# Side-chain swaps in an antibody against a HicA-like toxin

A phenylalanine near the end of the chain marks this site on the HicA-like toxin from Orchidvirus. Its ring projects from a strand that lies beside a helix, and the starting antibody Fv touches both strand and helix. All structures and binding outcomes here are computed predictions, not measurements.

Target sequence: MANEPELVILTSSWEHRLKWEKIRSIAFAIGSDKDSGHSIYVTSHDGSDLTINVLTDLELVEKTIKYVHERRIPYQVRFKQ

Starting Fv: VH: QVQLQESGPGLVKPSETLSLTCTVSGFSLYYKEKHWVRQAPGKGLEWLGVIFLGGITNYNTPFTSRLTISVDTSKNQFSLKLSSVTAADTAVYYCARSINWDFEHWGQGTLVTVSS VL: EIVLTQSPDFQSVTPKEKVTITCRASQSVGNDLHWYQQKPDQSPKLLIKHATTLVSGIPSRFSGSGSGTDFTLTINSLEAEDAATYYCQQSSWNYATFGQGTKLEIK

The two are predicted to dock like this:
């Protein structure tokens, strides 16, 4: 939900919880077909970076993009070549 | 092969809504950015907005209150609605598709004139 | 937000000469800068993507250079068919803007 205090990204390997106020920007790298993996790159205000590999779960990526958009966090979406 | 074709009325009265449809073939609408761009007679290119993935939109700032872009994947179409038009909205309207925002594929363009 | 300023607005050029067109961004766009050619009554045609990558099917006389805020489109030996208007376009943060255009004519 866009009103939650944290962005929650649940992958097959781990749960990532990120406070919205600490996120400076997010980059999404989307695989070019249904079998390609996706990545989420989070840059925090303190300059730290987190890379989240989301495997082929495109629904998770799309949901995450929608939440980030609603929160007006700067973001970029790119399709992997 | 990738093809885009604009369709809609060529004449729209002031204060009414300009409505255009882009029919696409040769690609999946989901994985591509779909854009509307316009060009007033004798003027440069003006980006209006984008729709991508499951319906995420972003609009050029002057148009945020008047512009709606939508997609109908069952018809391989995406659409433009621009409300409250004036003569300043007279232009050739292009639909375009990009992969990472390089606009490699464009429709042929359709002239829309706003006039009484 | 990001304004692209092209130079020159207009240039009349002799065939076979080298032509350069510049595009300056008001803030850095990294390599997210693309070049288009548009002939009268035609749709724009992508020439160069991501600042330097020549699009398949575009003649090798076209090249692009630059990064950040300063970009150049070069036509190394102008042909008559290159008479057109040229645009740069940036795409930072899921948003696009175009430069004002550069019209090239043949002397």
């Amino acid at each position: 939900m866009a009103n939650e205090p944290e962005l929650v990204i649940l992958t097959s390997s781990w749960e990532h919880r990120l406070k919205w106020e600490k996120i400076r920007s997010i980059a999404f790298a989307i695989g070019s077909d249904k079998d390609s993996g996706h990545s989420i790159y989070v840059t925090s205000h303190d300059g730290s970076d987190l890379t989240i590999n989301v495997l082929t779960d495109l629904e998770l990526v799309e949901k995450t993009i929608k939440y980030v958009h609603e929160r007006r966090i700067p973001y970029q979406v790119r399709f992997k070549q | 092969q990738v093809q885009l074709q604009e369709s809609g009325p060529g004449l729209v009265k002031p204060s009414e809504t300009l409505s255009l449809t882009c029919t696409v073939s040769g690609f999946s609408l989901y994985y591509k950015e779909k854009h509307w761009v316009r060009q007033a007679p004798g003027k440069g290119l003006e980006w209006l907005g984008v729709i991508f993935l499951g319906g995420i939109t972003n609009y050029n700032t002057p148009f945020t209150s008047r512009l709606t872009i939508s997609v109908d994947t069952s018809k391989n179409q995406f659409s433009l609605k621009l409300s409250s038009v004036t003569a300043a909205d007279t232009a050739v309207y292009y639909c375009a598709r990009s992969i990472n925002w390089d606009f490699e594929h464009w429709g042929q363009g359709t002239l829309v004139t706003v006039s009484s | 937000e990001i304004v692209l300023t092209q130079s020159p607005d207009f240039q009349s050029v002799t065939p076979k000469e080298k032509v350069t067109i510049t595009c300056r961004a008001s803030q850095s766009v990294g390599n997210d800068l693309h070049w288009y050619q548009q002939k009268p009554d035609q749709s724009p045609k992508l020439l160069i993507k991501h600042a330097t990558t020549l699009v398949s099917g575009i003649p090798s006389r076209f090249s692009g250079s630059g990064s950040g805020t300063d970009f150049t489109l070069t036509i190394n030996s102008l042909e008559a068919e290159d008479a057109a208007t040229y645009y740069c376009q940036q795409s930072s943060w899921n948003y696009a803007t175009f430069g004002q255009g550069t019209k090239l004519e043949i002397k």

Antibody residues are labelled VH or VL and numbered sequentially along each chain. Each mutant is compared with the parent, the best design up to that point.

## VH L53Y

Problem: What happens when a leucine in CDR-H2 becomes a larger, aromatic tyrosine?

Solution: Predicted affinity is lower with VH L53Y, so the parent stays. The leucine rests against target I30 and F79, both nonpolar. The tyrosine cannot be placed reliably, so a poor fit for its ring is only a possible explanation.

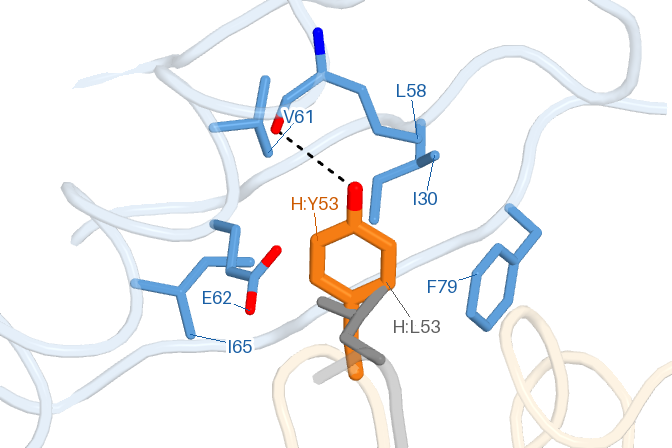
VH L53Y, with the old side chain in gray, the new one in orange, and target residues including I30 and F79 in blue. Throughout, dashed lines are the polar contacts of just the one model drawn; some don't hold up in repeat predictions, and the text doesn't count them.

## VL S92L

Problem: How does the design respond to leucine in place of a small, polar serine in CDR-L3?

Solution: Computed binding goes up, and VL S92L is carried forward. The serine only grazes target Q76, whereas the leucine hydrogen-bonds to it through its backbone. Elsewhere, VL D32 gains a hydrogen bond to target Q76, VH I56 meets target E62, and VH N58 meets target H69. Hydrogen bonds from VL S91 to target Q76 and from VL N94 to target Y75 are lost. Since the leucine's bond uses main-chain atoms, the swap may work by shifting how the loop sits.

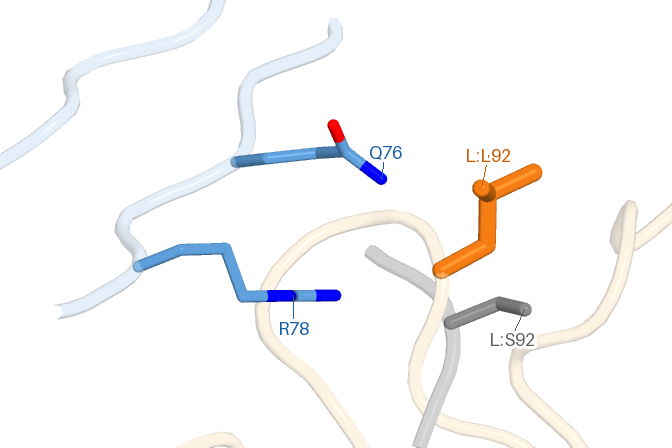
VL S92L beside target Q76 and R78.

## VH I56Y

Problem: How does tyrosine compare with a branched isoleucine in CDR-H2?

Solution: VH I56Y is disfavored by the calculation and is dropped. The isoleucine lies against E62 and I65 on the target helix, while the tyrosine leaves both for target K66. Giving up the nonpolar contact with target I65 is a plausible cost.

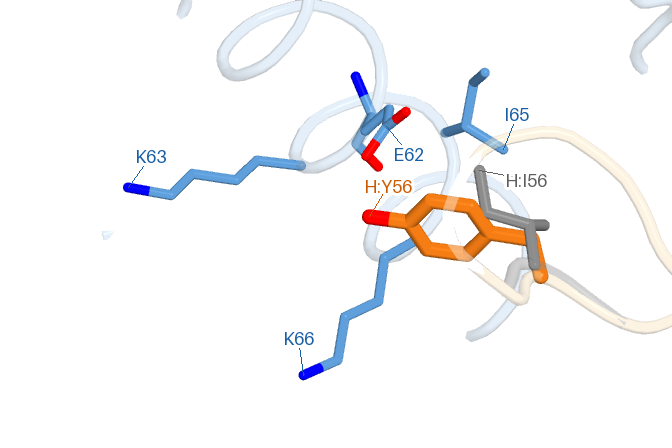
VH I56Y with target E62, K63, I65 and K66.

## VL N94P

Problem: What follows when proline replaces an asparagine in CDR-L3?

Solution: VL N94P is expected to be a much weaker binder, so asparagine remains. It lies along target Y75, Q76 and V77 and hydrogen-bonds to the backbone of V77. The proline's position is uncertain, but it has no amide side chain and restricts the backbone, either of which could spoil the fit to this strand.

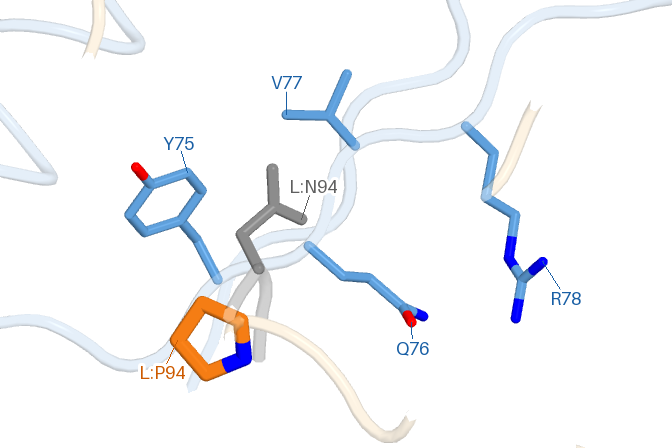
VL N94P along target Y75 through R78.

## VH N58L

Problem: Does it matter if a CDR-H2 asparagine becomes leucine, similar in size but nonpolar?

Solution: Predicted affinity is about the same, and VH N58L is not adopted. Either side chain leans on target H69, suggesting that this contact does not need a polar group. An added contact between VH Y31 and target L58 brings no clear benefit.

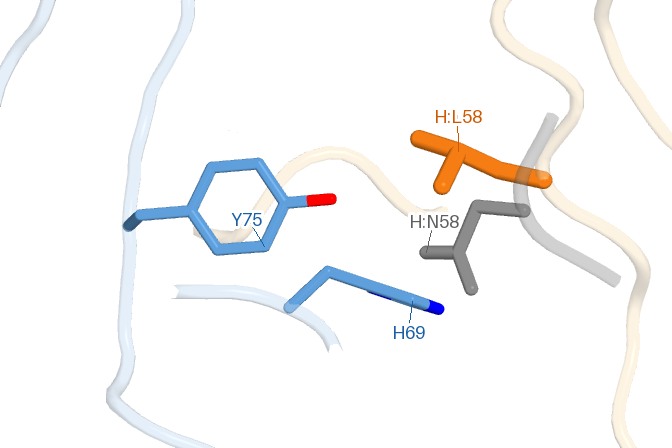
VH N58L near target H69 and Y75.

## VH G54H

Problem: What is the effect of putting histidine where CDR-H2 has a glycine?

Solution: VH G54H is expected to enhance affinity, and this mutant becomes the parent. Glycine offers target E62 only a backbone hydrogen bond. Histidine keeps that bond, adds one from its side chain and packs against the glutamate. Its ring is a suitable donor for a carboxylate, which probably outweighs the losses elsewhere: VH Y30 lets go of target L58 and E62, and VL D32 loses its hydrogen bond to target Q76.

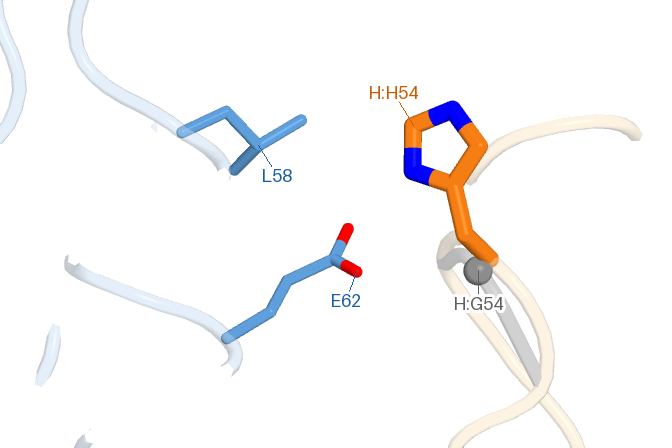
VH G54H beside target L58 and E62.

## VL N94D

Problem: Aspartate resembles asparagine in shape but is negatively charged. How does it fare in CDR-L3?

Solution: Computed binding goes down with VL N94D, and the parent is retained. In this parent, the asparagine pairs backbone to backbone with target Y75 and nestles against Y75 and V77. Aspartate instead touches target Q76, hydrogen-bonds to the V77 backbone and forms a salt bridge with R78. VL L92 also gains a backbone bond to target R78. These additions apparently fail to repay the loss of the original fit along the strand.

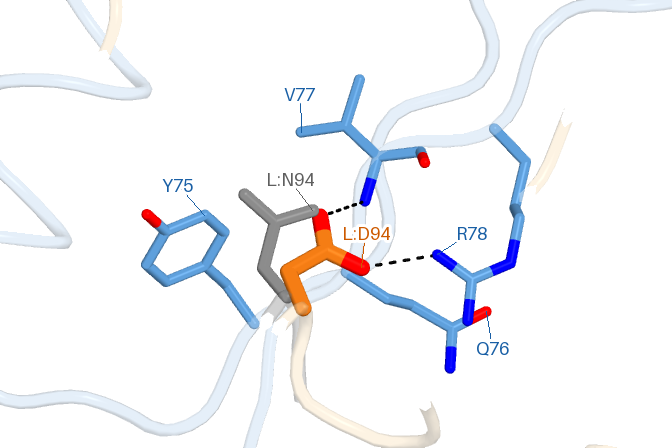
VL N94D with target Y75, Q76, V77 and R78.

## VH Y30W

Problem: What comes of enlarging a CDR-H1 tyrosine to tryptophan?

Solution: VH Y30W is favored by the calculation and joins the parent. Neither the tyrosine at this stage nor the tryptophan holds a consistent contact with the target, so the contacts do not explain the gain.

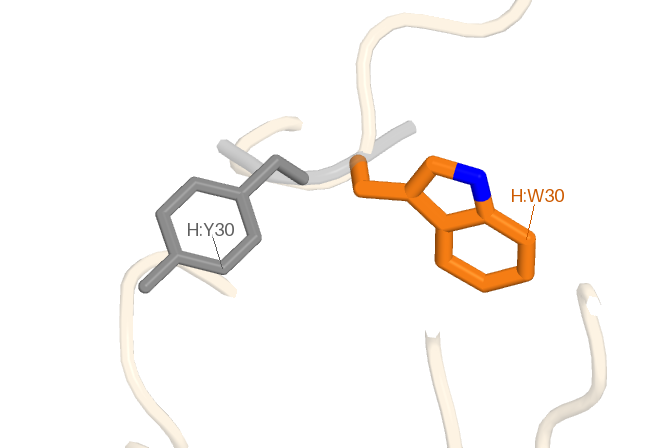
VH Y30W, with no target residue near enough to draw.

## VH E104Q

Problem: How does the design fare when a CDR-H3 glutamate becomes neutral glutamine?

Solution: Computed binding is essentially unchanged, so VH E104Q is set aside. Neither residue engages the target steadily, which fits the apparent indifference to charge here.

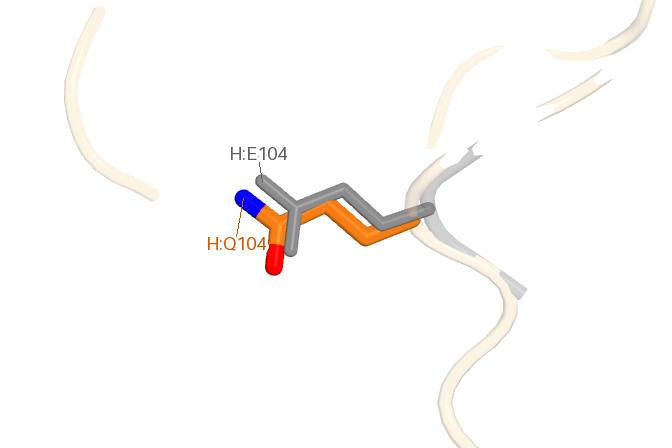
VH E104Q, with no target residue within drawing distance.

## VH L53V

Problem: What if the CDR-H2 leucine is shortened to valine?

Solution: Predicted affinity is far lower with VH L53V, and leucine stays. In the current parent it spans target E62 and F79, whereas valine touches target I30 and E62 and misses F79. VH K32 also loses target F79, although VL D32 regains its hydrogen bond to target Q76. Taken with the tyrosine result, this suggests that leucine has the reach and shape to cover the phenylalanine without excess bulk.

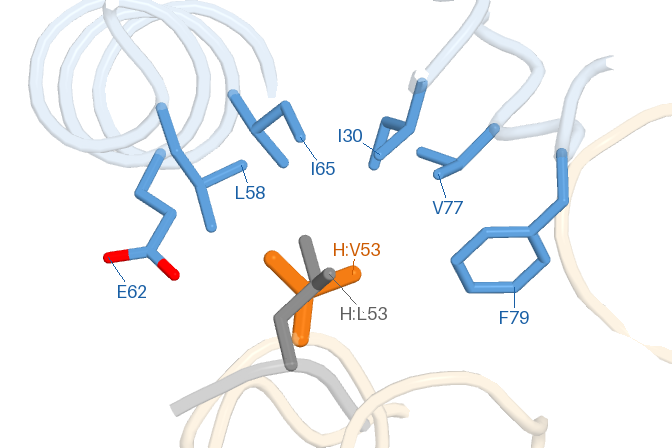
VH L53V among target residues including I30, E62 and F79.

## VH I56F

Problem: How does phenylalanine, an aromatic with no hydroxyl, do in place of the CDR-H2 isoleucine?

Solution: VH I56F is expected to bind about as well as the parent, which is kept. The ring trades target E62 for H69 but still lies against I65. Tyrosine lost target I65 and was disfavored, so holding this nonpolar contact may be what counts.

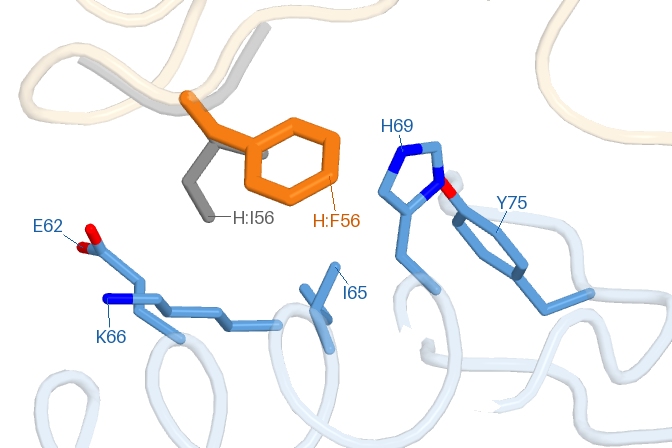
VH I56F near target residues including E62, I65 and H69.

## VL S91W

Problem: What happens when a CDR-L3 serine grows into tryptophan?

Solution: The calculation has no clear preference, and VL S91W is not carried forward. The serine's backbone hydrogen-bonds to target R78. Tryptophan's backbone bonds to target Q76 instead, and the residue packs against both Q76 and R78. VL W93 also gains a backbone bond to target Q76. There seems to be room for bulk, but the extra contact does not raise predicted affinity.

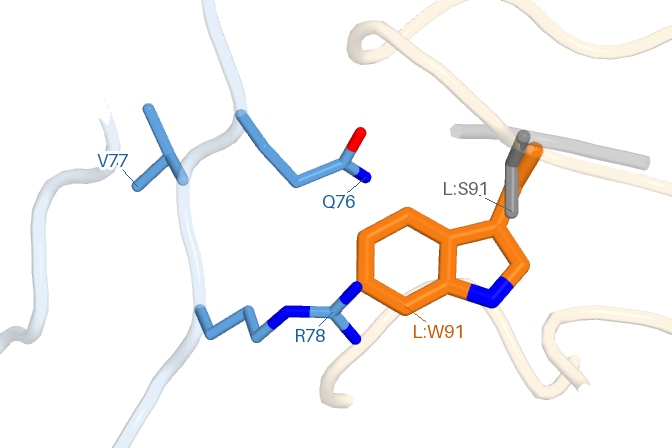
VL S91W beside target Q76, V77 and R78.

## VL W93L

Problem: How does leucine compare with the neighboring tryptophan in CDR-L3?

Solution: VL W93L is expected to reduce affinity sharply, so tryptophan is retained. Its broad ring system covers target S25, P74 and Y75, while leucine reaches only the last two. Being nonpolar is apparently not enough, and this patch probably suits a large, flat side chain.

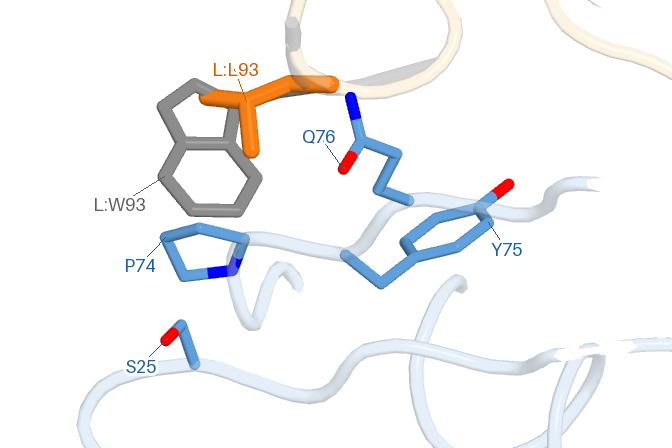
VL W93L with target S25, P74, Y75 and Q76.

## VH N100V

Problem: What results from exchanging a CDR-H3 asparagine for valine?

Solution: Computed binding goes down steeply, and VH N100V is discarded. The asparagine sits against target R78 and F79 and hydrogen-bonds to the F79 backbone. No dependable placement emerges for valine, but its side chain cannot make that bond, a likely reason for the drop.

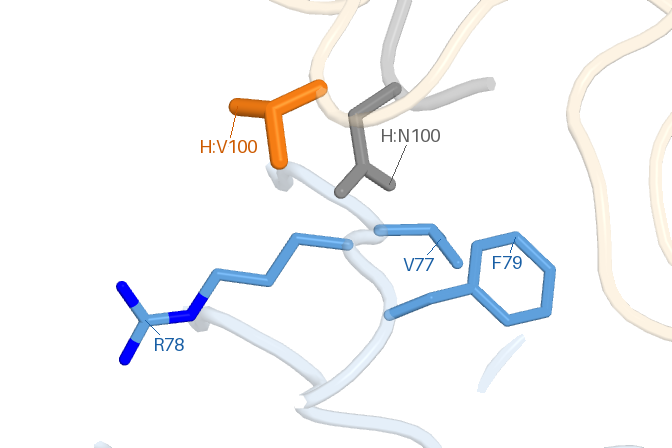
VH N100V near target V77, R78 and F79.

## VL S91P

Problem: What does proline do at the CDR-L3 serine where tryptophan was tried?

Solution: VL S91P is strongly disfavored by the calculation, and serine stays. Proline loses the backbone hydrogen bond to target R78 and merely brushes Q76 and R78. New backbone bonds from VL W93 and VL N94 to target Q76 do not compensate. Serine and tryptophan each bond to this strand through their backbone, so proline may disrupt the geometry required.

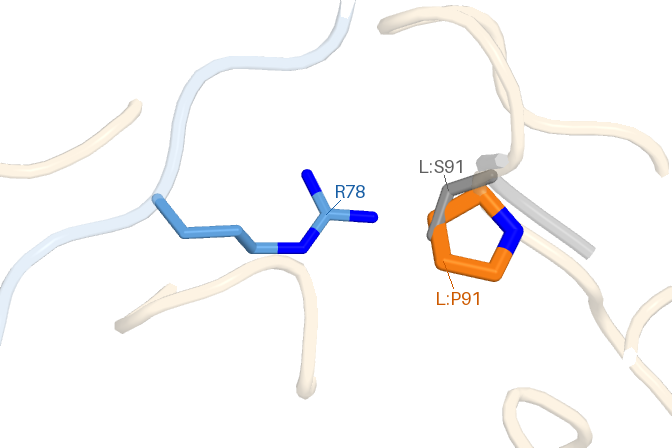
VL S91P next to target R78.

## VH F52G

Problem: How does the design respond when a CDR-H2 phenylalanine becomes glycine?

Solution: Predicted affinity is much lower for VH F52G, leaving the parent in place. The phenylalanine makes a nonpolar contact with target V77. The model is unsure where the glycine sits, but removing the ring presumably leaves a gap and may loosen the loop.

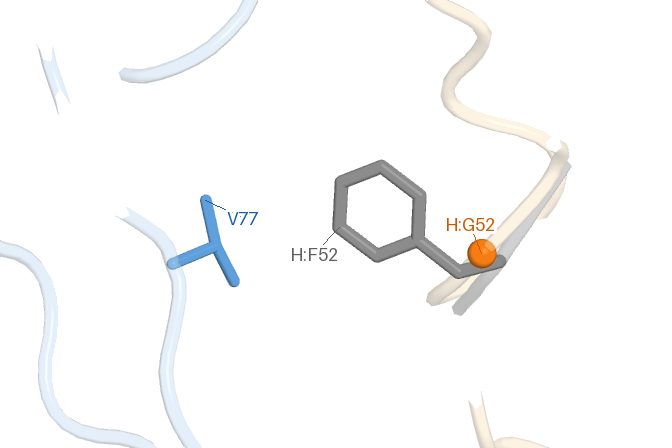
VH F52G next to target V77.

## VL L92Q

Problem: What if the leucine introduced into CDR-L3 becomes a polar glutamine?

Solution: Computed binding holds roughly level with VL L92Q, and leucine is kept. Both residues hydrogen-bond to target Q76 through their backbone. The earlier gain over serine may therefore owe more to loop placement than to leucine's nonpolar character.

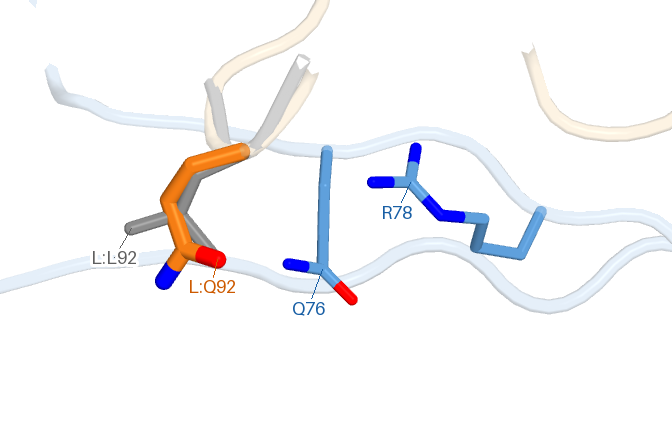
VL L92Q beside target Q76 and R78.

## VH Y30W/G54H with VL S92L

The best design overall carries these three swaps: VH: QVQLQESGPGLVKPSETLSLTCTVSGFSLWYKEKHWVRQAPGKGLEWLGVIFLHGITNYNTPFTSRLTISVDTSKNQFSLKLSSVTAADTAVYYCARSINWDFEHWGQGTLVTVSS VL: EIVLTQSPDFQSVTPKEKVTITCRASQSVGNDLHWYQQKPDQSPKLLIKHATTLVSGIPSRFSGSGSGTDFTLTINSLEAEDAATYYCQQSLWNYATFGQGTKLEIK

Its predicted affinity is far higher than that of the starting Fv, and its interface is modelled with moderate confidence.

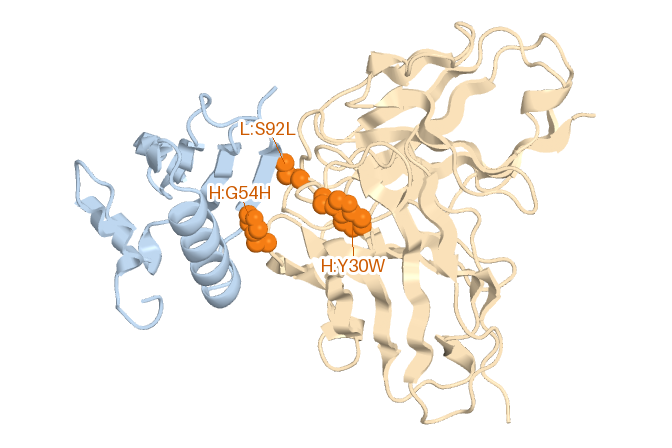
The whole final complex, with the target in pale blue, the Fv in pale orange and the side chains that differ from the start as orange spheres.

## What this target wants from a binder

The predictions favor a binder that follows the target strand from Y75 to F79 with both close packing and hydrogen bonds. The packing calls for a leucine at VH 53 on target F79, a ring also contacted by VH Y31, K32 and E33. It also calls for an aromatic at VH 52 on target V77 and a broad tryptophan at VL 93 across target S25, P74 and Y75. Asparagines are preferred at VH 100 and VL 94, where they bond to the target backbone. VL 91 and VL 92 contribute main-chain bonds and accept more than one side chain, while VL D32 pairs with target R78.

On the target helix, the calculation favors a hydrogen-bonding histidine at VH 54 for E62 and a nonpolar side chain at VH 56 that stays on I65. Tryptophan is also favored at VH 30, for no evident reason in the contacts.

The predictions argue against proline at VL 91 or VL 94, aspartate at VL 94, valine at VH 100, tyrosine at VH 53 or VH 56, and smaller side chains at VH 52, VH 53 or VL 93.